# A helical minibinder against a Veillonellaceae thioesterase domain

The target is a thioesterase domain-containing protein from Veillonellaceae, and the sequence shown may be just one domain of it.

Target sequence: MTASEQRVYDDLANSPFDQLMGFDISEISQDGLTLVFHNVGTAWDNPNGTLYGGVFYGMAASVTEKMCLLHGLKPRLLDLAVNHIRPGKADTDIVVKTFFIHEGRTTAVAVCEFFDNEKRRLAYAKATFTVKADGGER

The binder is an 82-residue minibinder.

Starting design: SKEEREEKAREAMLERLEKLAEELKEILPGNKELQQALQAVIQLVRNSKDFAAAQAIAYKVLIKAKLELYKKKKEQEEEEEN

Backbone model:
């Protein structure tokens, strides 16, 4: 068990947003994180009965930040874009994967991918963070 | 209906917690404090009229339990690889 992984678990336990989302951890490694959102109940519905599109933004922001925490970075979200591809169905699980495409001295860019149980893509997100290494040496 | 979907959400959370409680007893039988905390939040989720609030409280215990199980799993993997 590494300090990196501990930071992610601690963040999940103590973040009010994550407590409401109820994420499961499916995979954790230095190369990426896979979480599961159990899309149950009616709080997440849009008027058409599918997952409200804004929820993908919240998930993307939270999950990509955890990728930064895993790598010992102190992130500040600079930019977030989401492409909506397919609707998220009510009462289904959504698999959320994140990994870096760039980790530099002052910026990090993470991708967040969203899939249903049939592995069909629901959304694609890219988040840019300004970063400092934990402990102040960046 | 909304009530039916909310009750299904409660049952799904209970199922997650109960499965985790079984794993905790099997894999970490010595961690009685965490086992007791997990049973307490199972009762909270089962009985609370405010499911969202109950889930938030239970989630803290759920994640702590998953962390401790993950630590044990990594210890076993390292022992087997050597």
């Amino acid at each position: 068990m590494t300090a990196s992984e501990q930071r992610v678990y601690d963040d999940l336990a103590n973040s009010p947003f994550d407590q409401l989302m109820g994420f499961d951890i499916s995979e954790i490694s230095q190369d990426g994180l896979t979480l599961v959102f159990h899309n149950v109940g009616t709080a997440w519905d849009n008027p058409n009965g599918t997952l409200y599109g804004g929820v993908f933004y919240g998930m993307a922001a939270s999950v990509t930040e955890k990728m930064c925490l895993l790598h010992g970075l102190k992130p500040r979200l600079l930019d977030l874009a989401v492409n909506h591809i397919r609707p998220g169905k009510a009462d289904t699980d959504i698999v959320v994967k994140t990994f870096f495409i760039h980790e530099g001295r002052t910026t990090a860019v993470a991708v967040c991918e969203f899939f249903d149980n049939e592995k069909r893509r629901l959304a694609y997100a890219k988040a840019t963070f300004t970063v400092k290494a934990d402990g102040g040496e960046r | 209906s909304k009530e039916e979907r909310e009750e299904k959400a409660r049952e799904a959370m209970l199922e997650r917690l109960e499965k985790l409680a079984e794993e905790l007893k099997e894999i970490l039988p010595g961690n009685k404090e965490l086992q007791q905390a997990l049973q307490a939040v199972i009762q909270l989720v089962r009985n609370s009229k405010d499911f969202a609030a109950a889930q938030a409280i239970a989630y803290k215990v759920l994640i702590k339990a998953k962390l401790e199980l993950y630590k044990k799993k990594k210890e076993q993997e390292e022992e087997e690889e050597n």

The site spans a helical stretch of the target from Glu5 to Met21, the adjoining Gly22, Phe23 and Asp24, and a loop carrying Val40, Gly41 and Thr42. Binder helix 3 lies along the helical stretch, while helix 1 meets the loop. All structures and binding effects here are computed by a model, not measured. Each round starts from the running best and is compared with it.

## Helix 3 and the target's helical stretch

Round 1 changes binder Glu6 to Asp, Lys60 to Gln and Ile63 to Arg, and the predicted effect is strongly negative. The original residues hydrogen-bond to target Thr42, touch Gln19, and pack against Tyr9, Leu12 and Ala13, respectively. The variant cannot be placed reliably. A charge on that last, greasy patch is a plausible cause, though this round cannot isolate it.

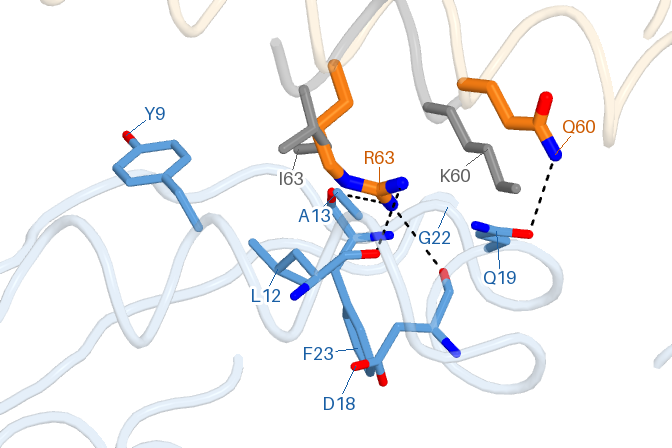
Binder Ile63 to Arg and Lys60 to Gln near target Tyr9, Leu12, Ala13 and Gln19, with old side chains gray, new ones orange and target residues blue. These views use one predicted model apiece and draw its polar contacts as dashes; the discussion ignores those that don't recur across predictions.

Round 2 pairs Gln55 to Lys with Ala56 to Thr, for a neutral predicted effect. Lys55 gives up hydrogen bonds to the backbone of target Gln19 and Leu20, while Thr56 sits more firmly against Gln19. Losses and gains may cancel, and the starting design stays.

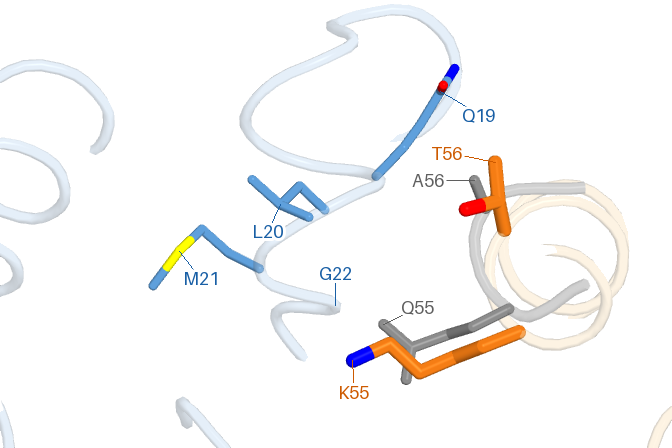
Binder Gln55 to Lys and Ala56 to Thr beside target Gln19 and Leu20.

In round 3, Ala56 to Met alone has a positive predicted effect. Alanine only grazes target Gln19, whereas methionine lies across Pro16, Gln19 and Leu20. Its long, flexible side chain probably covers nonpolar surface that alanine cannot reach. Met56 enters the running best.

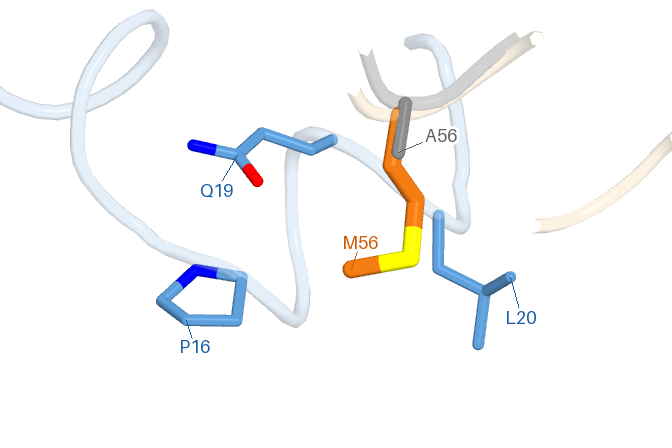
Binder Ala56 to Met against target Pro16, Gln19 and Leu20.

## Helix 1 and the Val40–Thr42 loop

Round 4 takes Arg5 to Val and Arg16 to Asn, with a strongly negative predicted effect. Arg5 had bonded to the backbone of target Gly41 and formed salt bridges with Asp45 and Asp91. Arg16 had engaged Gly22, Asp24 and His38. No dependable pose remains, perhaps because helix 1 loses two polar anchors at once, and the pair is dropped.

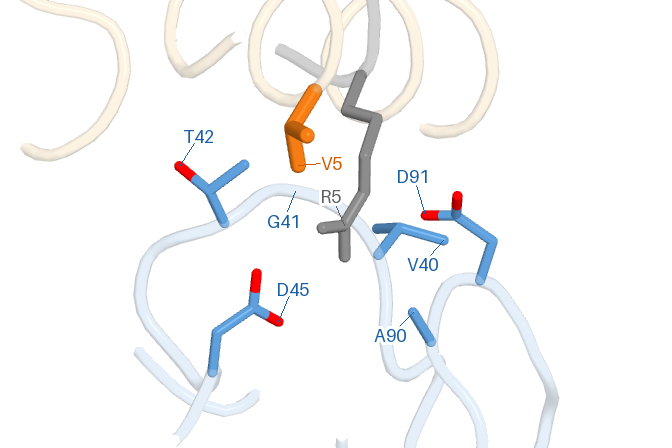
Binder Arg5 to Val, with the variant laid onto the earlier pose, near target Gly41, Thr42, Asp45 and Asp91.

For round 5, which combines Arg5 to Ser, Met56 to Tyr and Leu67 to Tyr, the predicted effect is also strongly negative. Ser5 bonds to the backbone of target Thr42 and Ala43, but the arginine's salt bridges disappear, as do binder Glu6's bonds to Thr42. Tyr56 touches only target Gln19, and Tyr67 keeps Gln6 and Tyr9 while losing Met1. The blame cannot be divided, and none is kept.

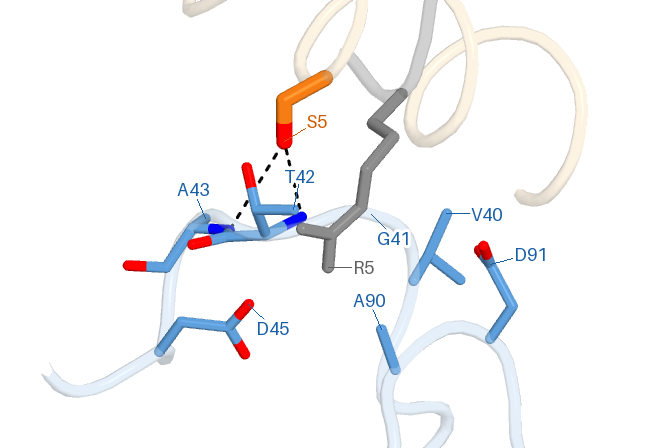
Binder Arg5 to Ser beside target Gly41, Thr42, Ala43, Asp45 and Asp91.

Round 6 brings Lys2 to Leu, Glu6 to Leu and Met56 to Ile, and the predicted effect comes out strongly negative. The leucines merely brush the target loop, and leucine's side chain cannot reproduce Glu6's hydrogen bonds to Thr42. Ile56 holds target Gln19 and Leu20 but misses Pro16. Both helices lose contacts, and the running best stands.

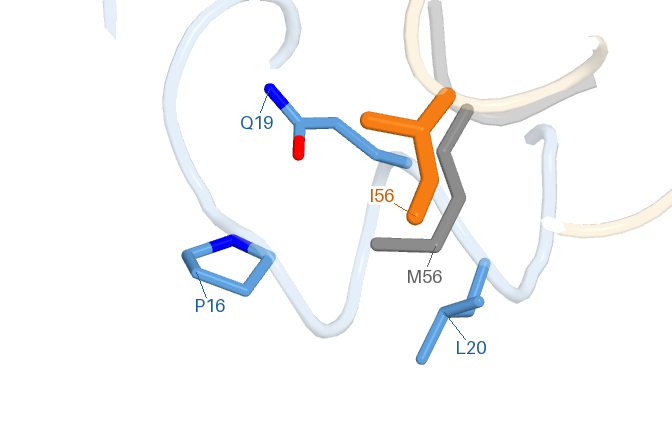
Binder Met56 to Ile beside target Pro16, Gln19 and Leu20.

## The target's N-terminus, the loop and Asp24

Lys71 to Arg, in round 7, has a neutral predicted effect. Arginine keeps the contact with target Met1 and adds a hydrogen bond to Gln6. A bond at the rim, where water competes, may be worth little, and Lys71 stays.

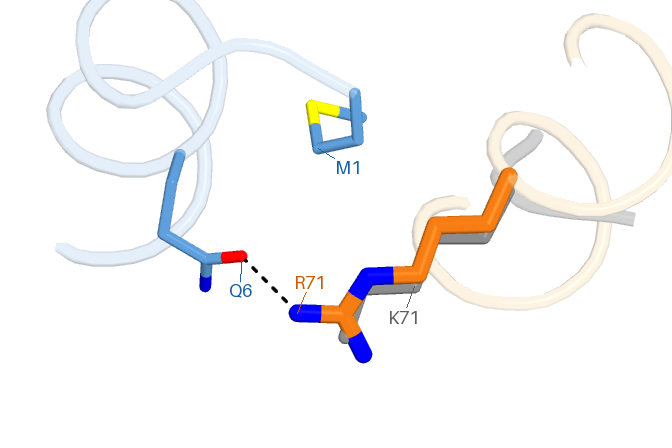
Binder Lys71 to Arg near target Met1 and Gln6.

Round 8 tries Glu6 to Asp with Ala9 to Glu, and the predicted effect is strongly negative. The shorter Asp6 no longer holds target Thr42, while Glu9 puts a charge against nonpolar Val40. Binder Arg5 also lets go of target Gly41, Thr42 and Asp45. Either replacement could be unsettling the loop contacts, and both are discarded.

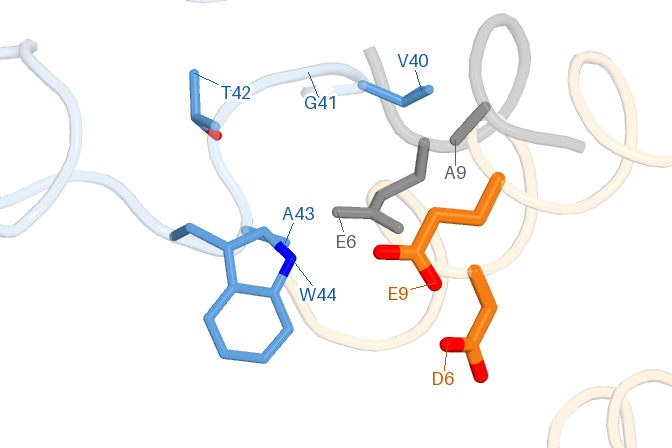
Binder Ala9 to Glu and Glu6 to Asp along target Val40, Gly41 and Thr42.

Round 9 combines Gln55 to Lys, Leu62 to Tyr and Leu67 to Tyr, and here the predicted effect is positive. Leu62 had no lasting contact, but tyrosine reaches target Asp24, resting against it and forming a hydrogen bond. Tyr67 lies on target Gln6 and Tyr9, and Lys55 only skims Leu20 and Trp44. Tyr62 is the tempting explanation, although it is never tested alone and binder Arg16 loses its bonds to target Gly22 and Asp24 in this model. All three carry forward.

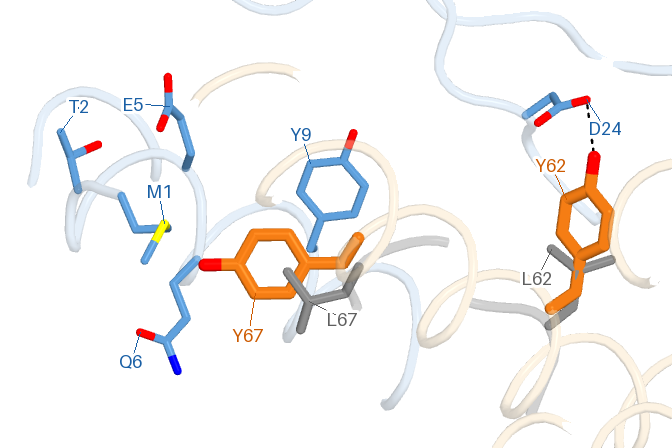
Binder Leu67 to Tyr and Leu62 to Tyr, with target Gln6, Tyr9 and Asp24.

With Glu6 to Arg and Arg16 to Thr in round 10, the predicted effect is strongly negative. Arg6 still bonds to target Thr42 but loses the bond to its backbone, and Thr16 falls away from His38. The charge reversal or the shortened reach could be responsible, and neither is retained.

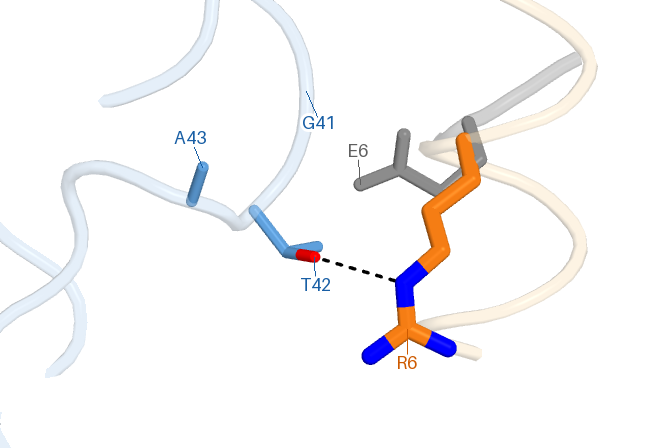
Binder Glu6 to Arg beside target Gly41, Thr42 and Ala43.

Round 11, Tyr70 to His, gives a neutral predicted effect. Histidine preserves the hydrogen bond to target Glu5 and the packing on Tyr9, trading Ile28 for Met1. Either polar ring seems able to serve here, and Tyr70 remains.

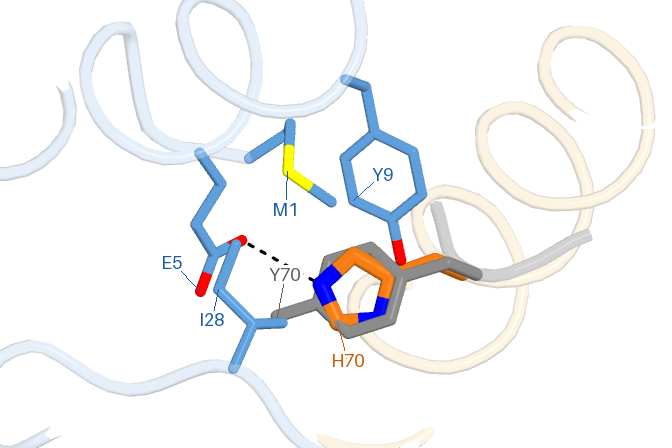
Binder Tyr70 to His among target Met1, Glu5, Tyr9 and Ile28.

## Around and within the main contact face

Round 12 makes Lys19 to Ala, Ile27 to Val and Glu78 to Ala, and the predicted effect is neutral. None of these binder positions has a persistent target contact before or after, which likely explains the indifference. They are not adopted.

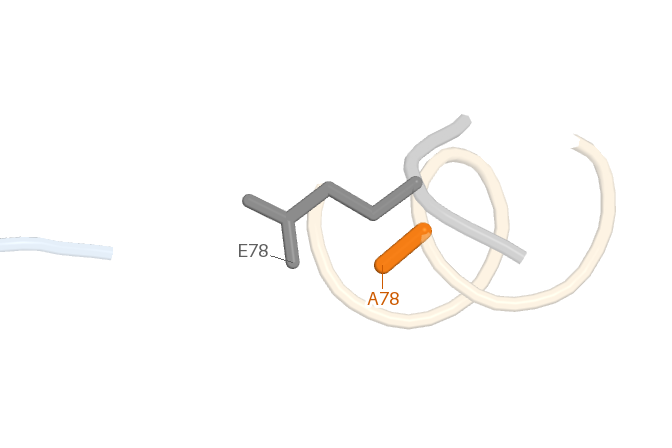
Binder Glu78 to Ala, with no target residue near enough to draw.

In round 13, Arg5 to Gln and Ala52 to Ile together have a positive predicted effect. Gln5 surrenders the salt bridges but nestles against target Gly41 and Thr42, bonding to both the backbone and side chain of Thr42 as binder Glu6 releases it. Binder Lys8 now pairs with target Asp91, and both Lys8 and binder Ala12 meet Val40. Ile52 reaches target Leu20, which alanine did not. The gain could come from either helix, and both replacements join the running best.

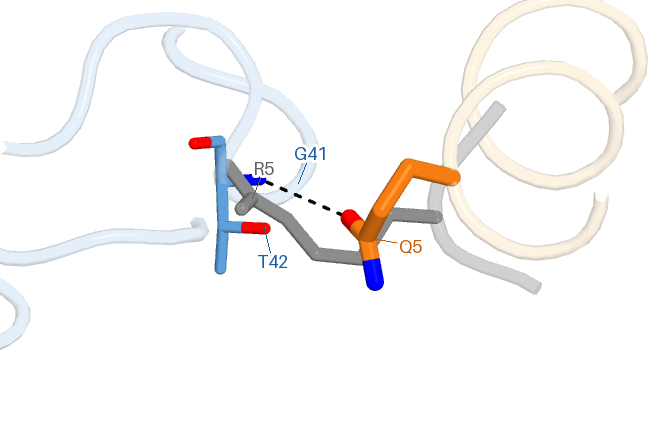
Binder Arg5 to Gln at target Gly41 and Thr42, with the old binder laid onto the new pose.

Round 14 tests Ile63 to Arg by itself, and the predicted effect is strongly negative. Isoleucine's packing on target Tyr9, Leu12 and Ala13 gives way to a complex that cannot be modelled with confidence. This replacement is enough to disrupt the predicted interface, most likely because it forces a bulky charged group into a hydrophobic patch. Ile63 stays.

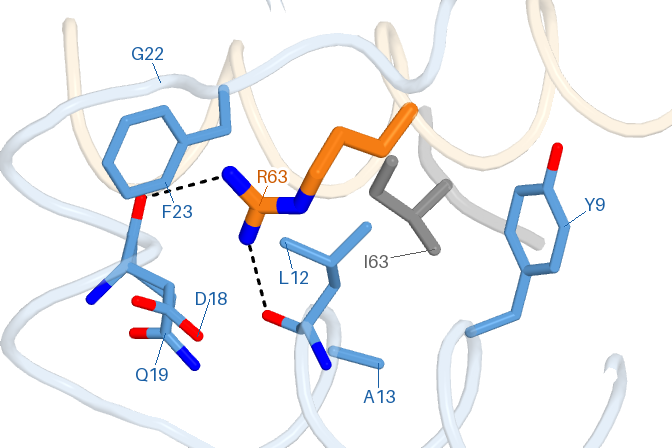
Binder Ile63 to Arg facing target Tyr9, Leu12 and Ala13.

Round 15 changes Gln5 to Asn, Met56 to Gln and Ile63 to Met, with a neutral predicted effect overall. Asn5 keeps target Gly41 but loses Thr42, and Gln56 bonds to Gln19 while touching Leu20. Met63 covers the same target patch as isoleucine and extends to Ile25, consistent with a preference for nonpolar side chains. Opposing effects may be hidden here, and the running best is unchanged.

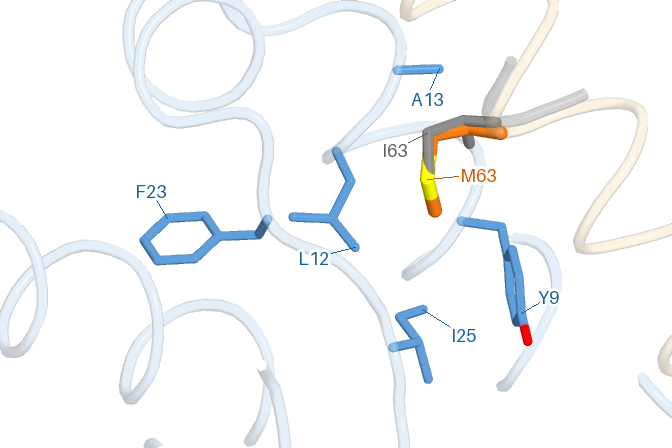
Binder Ile63 to Met against target Tyr9, Leu12, Ala13 and Ile25.

For Leu69 to Thr in round 16, the predicted effect is neutral. Neither residue engages the target, and although binder Ile63 slips off target Tyr9, that has no evident cost. Leu69 is retained.

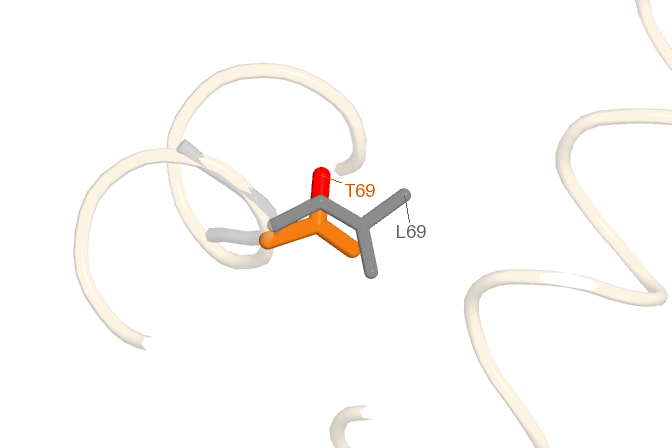
Binder Leu69 to Thr, with no target residue close enough to show.

## The resulting complex

The best design overall comes from round 13 and is predicted to bind far better than the start, with a confidently modelled interface. It carries Arg5 to Gln, Ala52 to Ile, Gln55 to Lys, Ala56 to Met, Leu62 to Tyr and Leu67 to Tyr.

Final design: SKEEQEEKAREAMLERLEKLAEELKEILPGNKELQQALQAVIQLVRNSKDFIAAKMIAYKVYIKAKYELYKKKKEQEEEEEN

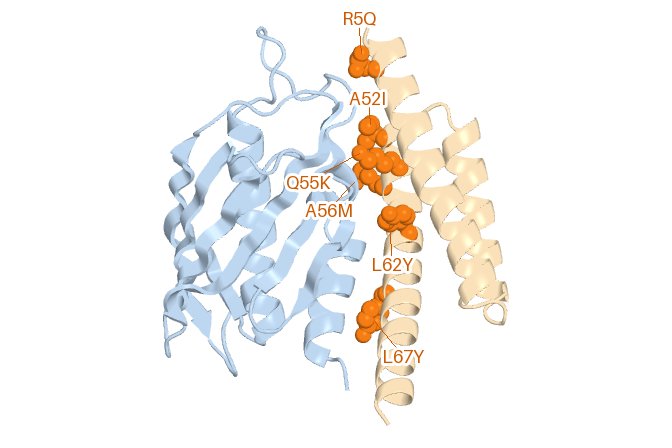
The whole final complex, with the target pale blue, the binder pale orange and side chains that differ from the start as orange spheres.

## What this target wants

On helix 3, the predictions favor a nonpolar residue at position 63, isoleucine or possibly methionine, against target Tyr9, Leu12 and Ala13. They also favor methionine over alanine at 56, reaching target Pro16 and Gln19. Binder Tyr59, never varied, spans target Leu12, Asp18, Gln19, Gly22 and Phe23, and a polar ring at 70 serves Glu5 and Tyr9. Ile52 on target Leu20, Tyr62 on Asp24 and Tyr67 on Gln6 and Tyr9 all fit, though each arrives with other replacements.

On helix 1, the favored arrangement has Gln5 hydrogen-bonding to target Thr42, Lys8 paired with Asp91, Ala12 against Val40, and Arg16 reaching Gly22, Asp24 and His38.

The clearest thing to avoid is arginine at binder position 63. Replacing Glu6 or Arg16 also calls for caution, since every round that does so has a strongly negative predicted effect, although neither is changed alone. The replacements tried at the rim or away from the interface offer no predicted gain.